The binder covers a largely nonpolar patch on an Asp23/Gls24 family envelope stress response protein from Herpetosiphonaceae. This surface is made of a strand near the target's C-terminus, the loop that follows it, and a second loop running into the start of a helix. The binder is a 69-residue minibinder that meets it with the first and third of its three helices.

Target sequence: MPQQQSIVRSVRSNRHTTTIDIGVIGQIVQSVSGSIEGIYETQLESAELVAEGRAENEPKSNEEPQTRFDERASIVLHLKLIPFINEALPPIVNALRKRVIESIQQYTELNVHAVHIHIAGLWYR

Starting binder sequence: SRERFEAFYVAAANALVEGRVSPDSSVRQVIDARRRYLRERGLESLPFDDEDLARAAARRFLEVLRRAQ

A model of the two together, with the target as the first chain:
């Protein structure tokens, strides 16, 4: 099993902590990427949790009663995209960004603050 | 060579993703935007030296973009 960072969300009740595995985020990205024509490969380079409101450090939040966020945690993604050569990039990039945001928000309780896409290469066919 | 063409194309593609070029850009604008993209990232150590190759690469890049219009 590769080493994975856990994404931790602050909880609103009784010191409950919910964790979303970064591998789940990666699987959603790969599934979306596979549904878009013109993409050879997409990789999740990084996923960063952006705290909403005050900076509640998740490792020590278990002792803080009444600490809550009324909003979802937000995430920033950095993706590496390898399209096939001779593909029109603007529609591919727009579709990738939009559908990744939609799928993550549908399957998790995270809001997506931003998706940054970097073209990492080209695949010749 | 193919590797130099690919490096140009990737940098131009990233300039496009960042909104620095568009299908309406000229060949010169693509070349300049690519150079600026690389400079901002500290990647200008191997500049594109062949002007004819740079123009050909930029022309191909724009041709592909314009076909999607």
């Amino acid at each position: 099993m590769p080493q994975q960072q856990s994404i931790v969300r602050s909880v609103r009740s009784n010191r409950h902590t919910t964790t979303i595995d970064i591998g789940v985020i990666g699987q959603i990205v790969q599934s979306v990427s596979g549904s878009i024509e013109g993409i050879y490969e997409t990789q999740l380079e990084s996923a960063e949790l952006v705290a909403e409101g005050r900076a509640e450090n998740e490792p020590k939040s278990n002792e803080e009663p009444q600490t809550r966020f009324d909003e979802r945690a937000s995430i920033v993604l950095h993706l590496k995209l390898i399209p096939f050569i001779n593909e029109a990039l603007p529609p591919i990039v727009n579709a990738l960004r939009k559908r990744v945001i939609e799928s993550i928000q549908q399957y998790t309780e995270l809001n997506v603050h931003a998706v940054h896409i970097h073209i990492a290469g080209l695949w010749y066919r | 060579s193919r590797e130099r063409f690919e490096a140009f194309y990737v940098a131009a593609a990233n300039a496009l993703v960042e909104g620095r070029v568009s299908p309406d850009s000229s060949v010169r604008q693509v070349i300049d935007a690519r150079r600026r993209y690389l400079r901002e990232r500290g990647l200008e150590s191997l500049p594109f030296d062949d002007e004819d190759l740079a123009r050909a690469a930029a022309r191909r890049f724009l041709e592909v973009l314009r076909r999607a219009q």

All structures here are predicted, and each outcome comes from comparing computed interfaces rather than from measurement.

In the starting design, binder helix 1 lies along the strand. Its V10, A13, N14 and V17 surround target I119, and N14 hydrogen bonds to target H118 and the I119 backbone. Binder R2 meets target Y124, binder Y9 meets target L122, and binder L16 rests on target L89 and P90. In helix 3, R60 hydrogen bonds to target N86, while binder V64, L65 and A68 cover the stretch from target N86 to P90.

Each step mutates the parent sequence, meaning the best design up to that point. Residues belong to the binder unless marked as the target's.

## Step 1: R60T and L65W

Together, R60T and L65W give a far poorer predicted binder. In the parent sequence, R60 hydrogen bonds to target N86 and L65 lies against target P90, whereas the variant cannot be placed reliably on the target. Threonine may be too short to reach the asparagine, or tryptophan too large for its site.

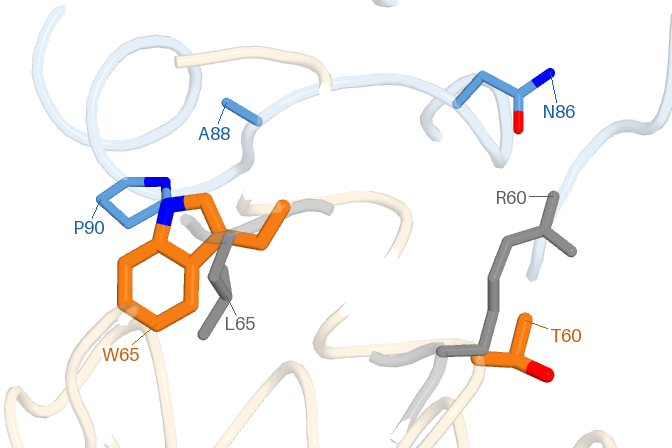
L65W and R60T near target N86, A88 and P90, with old side chains in gray, new ones in orange and target residues in blue. Only one of the repeated predictions is pictured each time, with dashes for its possible hydrogen bonds; the text follows the consensus of the predictions, so the two can differ.

## Step 2: A13L, N14Y and R67N

The variant carrying A13L, N14Y and R67N is a much poorer predicted binder, with no dependable binding position. R67 has no stable target partner to lose, but A13 and N14 both sit against target I119. Larger side chains there plausibly crowd the strand and disrupt the asparagine's hydrogen bonds.

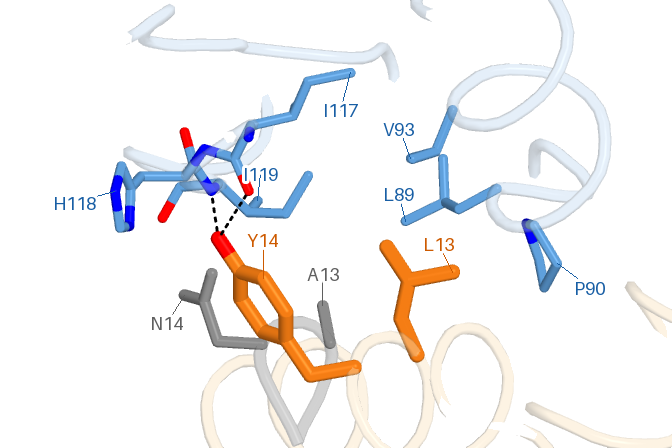
N14Y and A13L beside target I117, H118 and I119, with L89, P90 and V93 also drawn.

## Step 3: E6H and A54E

E6H with A54E makes a better predicted binder, and both mutations enter the parent sequence. E6 only grazes target L122 and Y124, while H6 settles against L122. A ring probably suits this nonpolar neighbor better than a carboxylate does. Position 54 makes no lasting target contact in either form, so E6H is the likelier cause, although it is not tested alone.

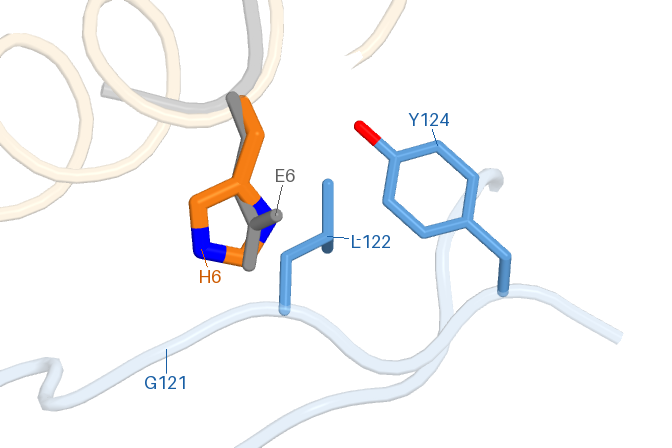
E6H beside target G121, L122 and Y124.

## Step 4: H6F, A13E and Q69W

Combining H6F, A13E and Q69W yields a far poorer predicted binder. In the parent sequence, H6 touches target L122, A13 touches target I119, and Q69 has no regular partner. The variant's placement is uncertain. A charge pressed against the isoleucine is a plausible cause, though the new aromatic residues may contribute.

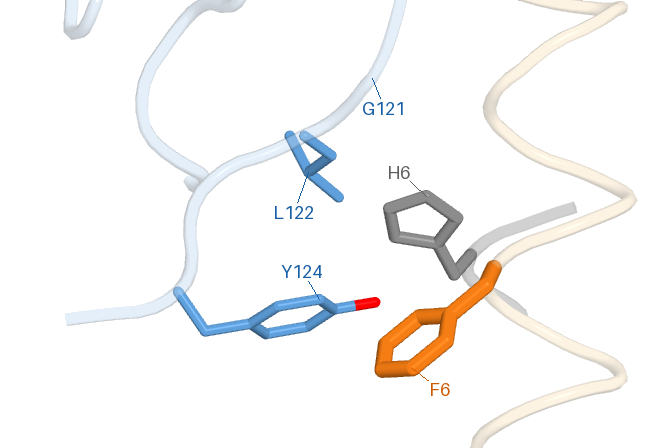
H6F near target G121, L122 and Y124, with the variant laid onto the parent's pose.

## Step 5: Y9V, N14V and V17I

With Y9V, N14V and V17I, the design is a much poorer predicted binder and lacks a well-defined position on the target. All three sites are in the parent's interface: Y9 on target L122, N14 on the strand, and V17 among target V93, I117 and I119. Valine cannot reproduce the side-chain hydrogen bonds of N14, but that loss cannot be separated from the other changes.

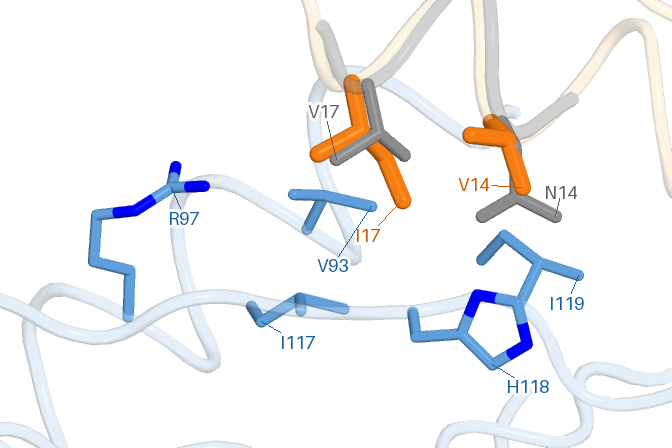
V17I and N14V near target V93, I117, H118 and I119, with the variant superimposed on the parent's pose.

## Step 6: N14F and Q69V

A far poorer predicted binder results from N14F and Q69V, and its contacts cannot be assigned with confidence. Since Q69 does not consistently touch the target, suspicion falls on N14F. Phenylalanine adds bulk and removes the amide that bonds to target H118 and the I119 backbone, suggesting that this site needs a compact polar group.

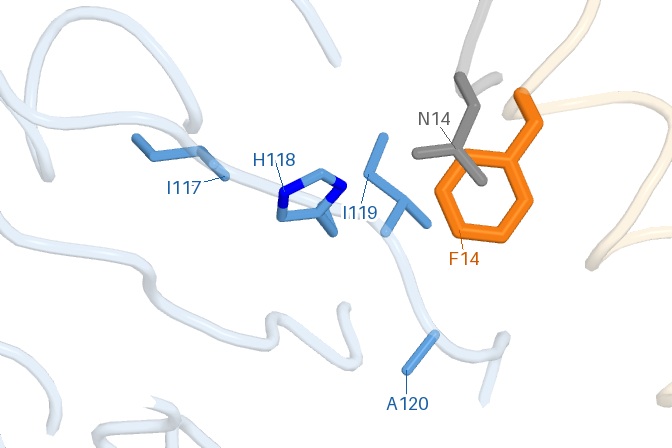
N14F beside target I117, H118, I119 and A120.

## Step 7: Q69E

Q69E leaves the design about as good a predicted binder as before, and the parent sequence keeps Q69. Neither glutamine nor glutamate holds a target contact at the chain's end, which probably explains why the added charge matters little.

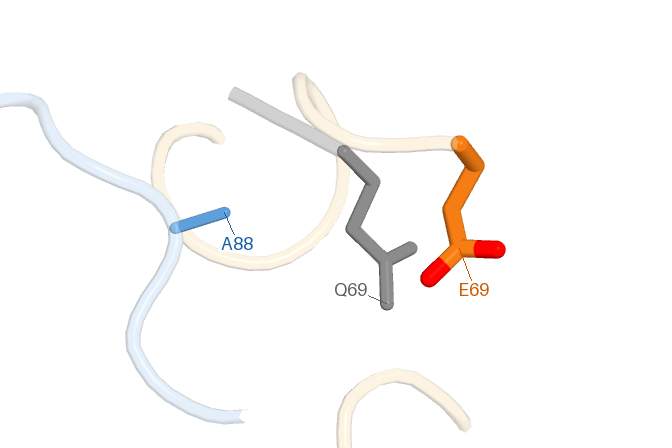
Q69E with target A88.

## Step 8: A68Y

The A68Y variant is neither a better nor a poorer predicted binder to any clear degree, and it is not carried forward. Alanine contacts target E87 and A88, while tyrosine contacts only the latter. The end of helix 3 appears to have room for a ring without profiting from it.

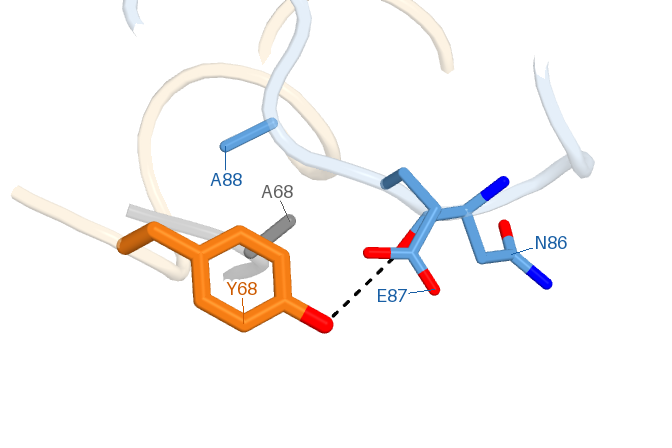
A68Y beside target N86, E87 and A88.

## Step 9: R2L, Y9E and V17Y

R2L, Y9E and V17Y produce a much poorer predicted binder. The original residues meet target Y124, target L122 and the nonpolar cluster of target V93, I117 and I119, respectively, and no trustworthy arrangement replaces those contacts. Tyrosine may overfill the cluster, and glutamate is an unlikely partner for leucine, but no single mutation can be blamed.

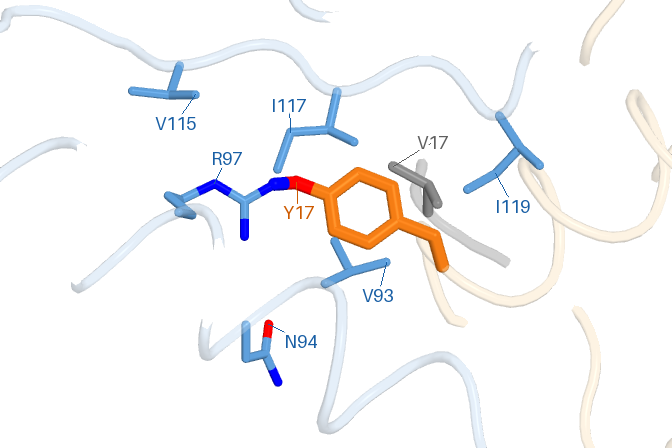
V17Y among target V93, R97, I117 and I119.

## Step 10: V17T

On its own, V17T makes a far poorer predicted binder. Threonine still touches target V93 and I119, but exchanges valine's packing against target I117 for a hydrogen bond to that residue's backbone. The two side chains are nearly the same shape, so polarity is the likely problem. The new bond apparently does not repay the cost of putting a hydroxyl in place of a methyl among nonpolar neighbors.

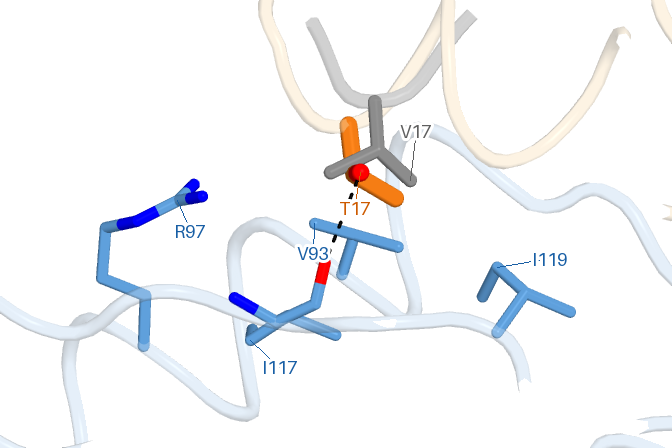
V17T with target V93, R97, I117 and I119.

## Step 11: L65H

L65H gives a better predicted binder and joins the parent sequence. By this stage L65 only brushes target E87, L89 and P90. Histidine lies against target A88 and L89 and hydrogen bonds to the L89 backbone, which may anchor helix 3 more precisely. Elsewhere, R60 regains the bond to target N86 seen in the starting design, while L16 loses contact with target L89.

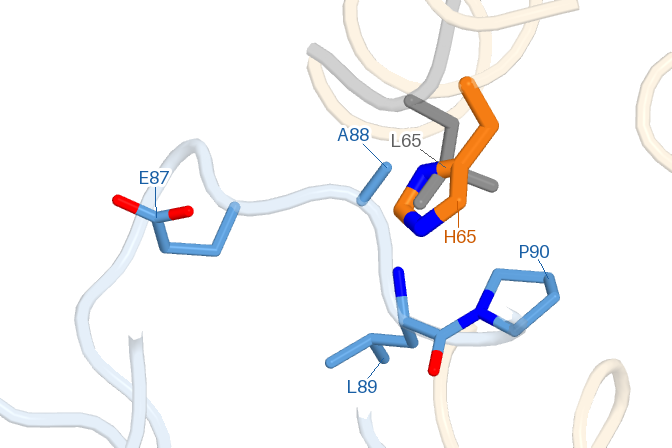
L65H beside target E87, A88, L89 and P90.

## Step 12: S45G, E51P and E63D

After S45G, E51P and E63D, the design is a poorer predicted binder. None of these positions engages the target steadily before or after, although V10 loses contact with target I119. Direct contacts at the mutated sites do not explain the result, and altered backbone preferences are one possibility.

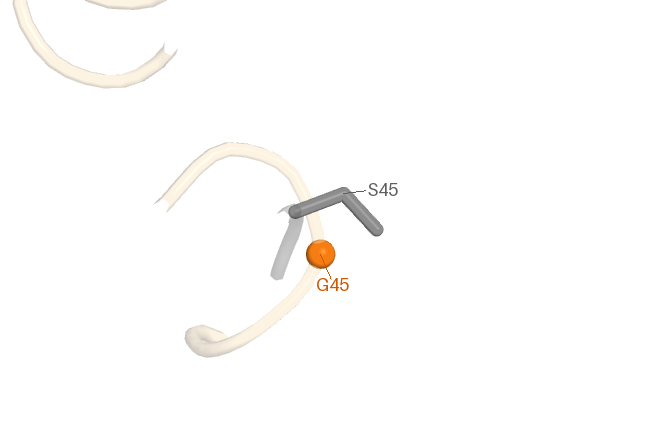
S45G, with no target residue close enough to be drawn.

## Step 13: E3R, R34S and P47I

Introducing E3R, R34S and P47I creates a better predicted binder, and all three are carried forward. Neither the old nor the new residues keep a target contact. Elsewhere, F5 now meets target Y124 and V64 meets target E87, while V10 leaves target I119. The benefit seems indirect and cannot be assigned to one mutation.

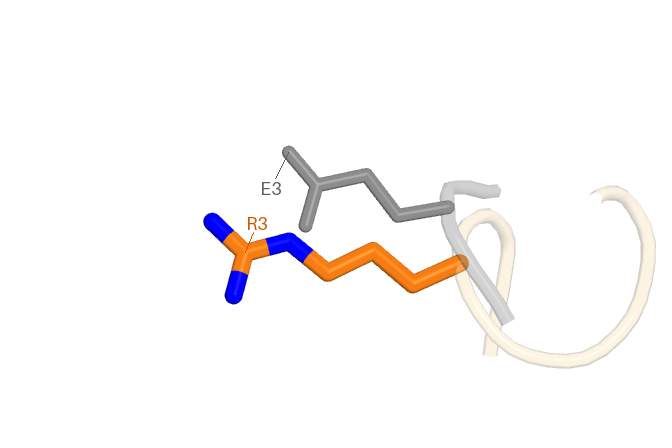
E3R, with no target residue near enough to appear.

## Step 14: H6V, N14H and H65Y

The combination of H6V, N14H and H65Y is a far poorer predicted binder that cannot be positioned with confidence. Each replaced residue makes a hydrogen bond in the parent sequence: H6 to target Y124, N14 to the target I119 backbone, and H65 to the target L89 backbone. Valine has no polar side-chain group, and the other replacements probably present theirs at unsuitable distances or angles.

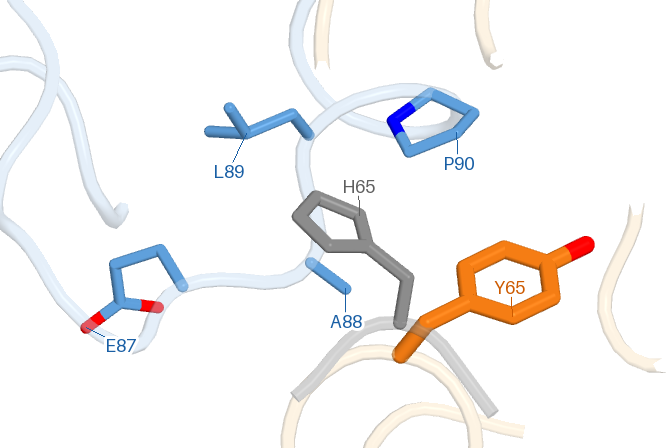
H65Y near target E87, A88, L89 and P90.

## Step 15: Y9I and H65V

Pairing Y9I with H65V leads to a much poorer predicted binder. Y9 lies against target I85 and L122 and hydrogen bonds to the I85 backbone, whereas isoleucine keeps only L122. V65 loses the histidine's hold on target A88 and L89. F5 and H6 also lose packing, and new contacts from V17 and A68 do not compensate. Both branched replacements seem too short to reach the target's I85 to L89 stretch, and neither side chain can hydrogen bond.

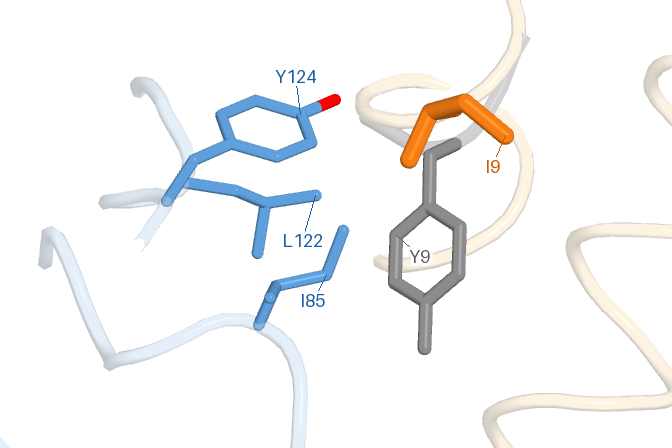
Y9I with target I85, L122 and Y124.

## Step 16: V17L

V17L gives a roughly equivalent predicted binder, so the parent sequence retains valine. Leucine touches target V93 and I119 just as valine does, though H65 no longer packs against target L89. The site appears to accept a modest increase in size when the side chain stays nonpolar.

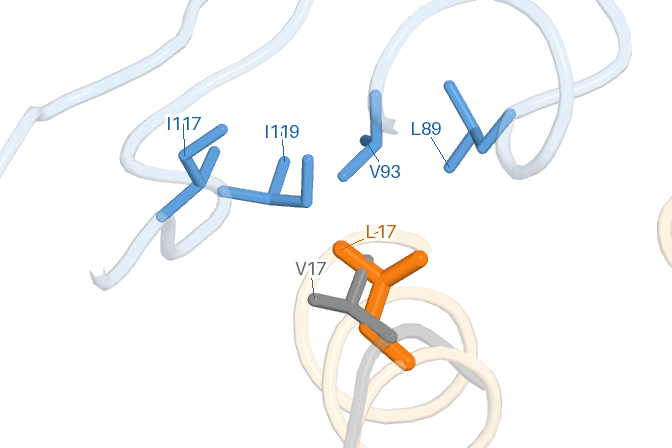
V17L among target L89, V93, I117 and I119.

## Step 17: F5L, H6A and H65L

F5L, H6A and H65L turn the design into a far poorer predicted binder. L5 loses the contact with target Y124, and A6 only skims target L122 and Y124, where histidine provides packing and a hydrogen bond. L65 shifts to target P90 and gives up the bond to the target L89 backbone. L16 and A68 gain contacts, but V17 loses target V93. The result fits a role for both histidines without isolating either.

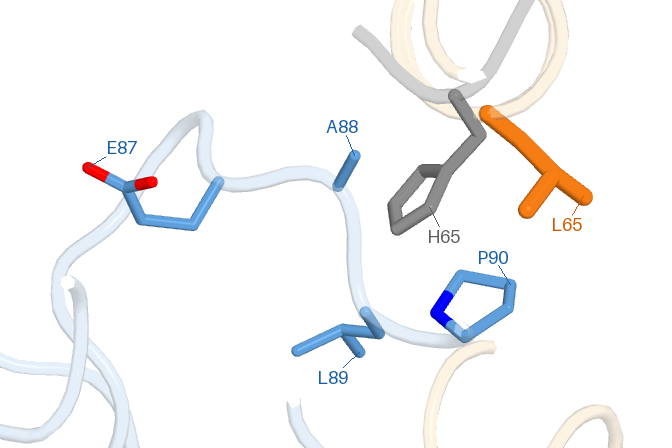
H65L beside target E87, A88, L89 and P90.

## The resulting design

The best design is the one from step 13, a far better predicted binder than the start, with a confidently modelled interface. It carries E3R, E6H, R34S, P47I, A54E and L65H.

Final binder sequence: SRRRFHAFYVAAANALVEGRVSPDSSVRQVIDASRRYLRERGLESLIFDDEDLERAAARRFLEVHRRAQ

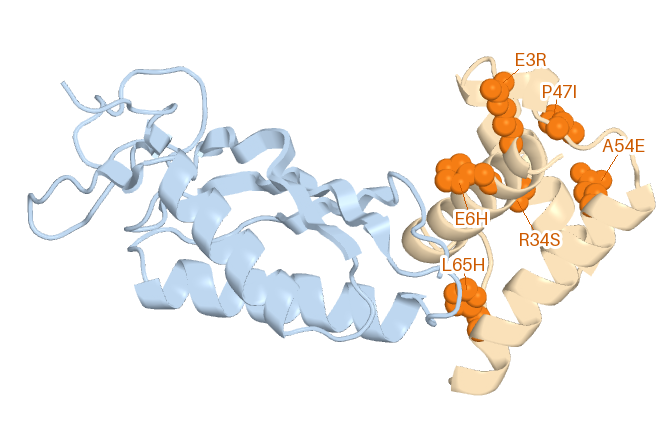
The final complex, with the target in pale blue, the binder in pale orange and side chains that differ from the start as orange spheres.

## What the target wants from a binder

The predictions favor nonpolar packing around target I119, supported by hydrogen bonds to the target backbone. In helix 1, that means a small A13, an aliphatic valine or leucine at position 17 against target V93 and I119, and N14 bonded to the I119 backbone. Every variant replacing N14 is a far poorer predicted binder, although each carries other mutations too. Toward the binder's N-terminus, the rings of F5, H6 and Y9 join V10 in covering target G121, L122 and Y124. H6 also bonds to target Y124, and Y9 to the target I85 backbone.

In helix 3, the clearest preference is for histidine at position 65, which both packs and bonds to the target L89 backbone. R60 and V64 hold target N86 and E87, and L16 of helix 1 covers target P90 nearby. Tyrosine at position 68 and glutamate at 69 are tolerated without benefit.

The predictions argue most directly against a polar side chain at position 17, even one that adds a hydrogen bond. With less certainty, because the mutations come in groups, they also disfavor bulk or charge at position 13, replacement of the rings at 6 and 9 by smaller side chains, and large aromatics at 14, 17 or 65.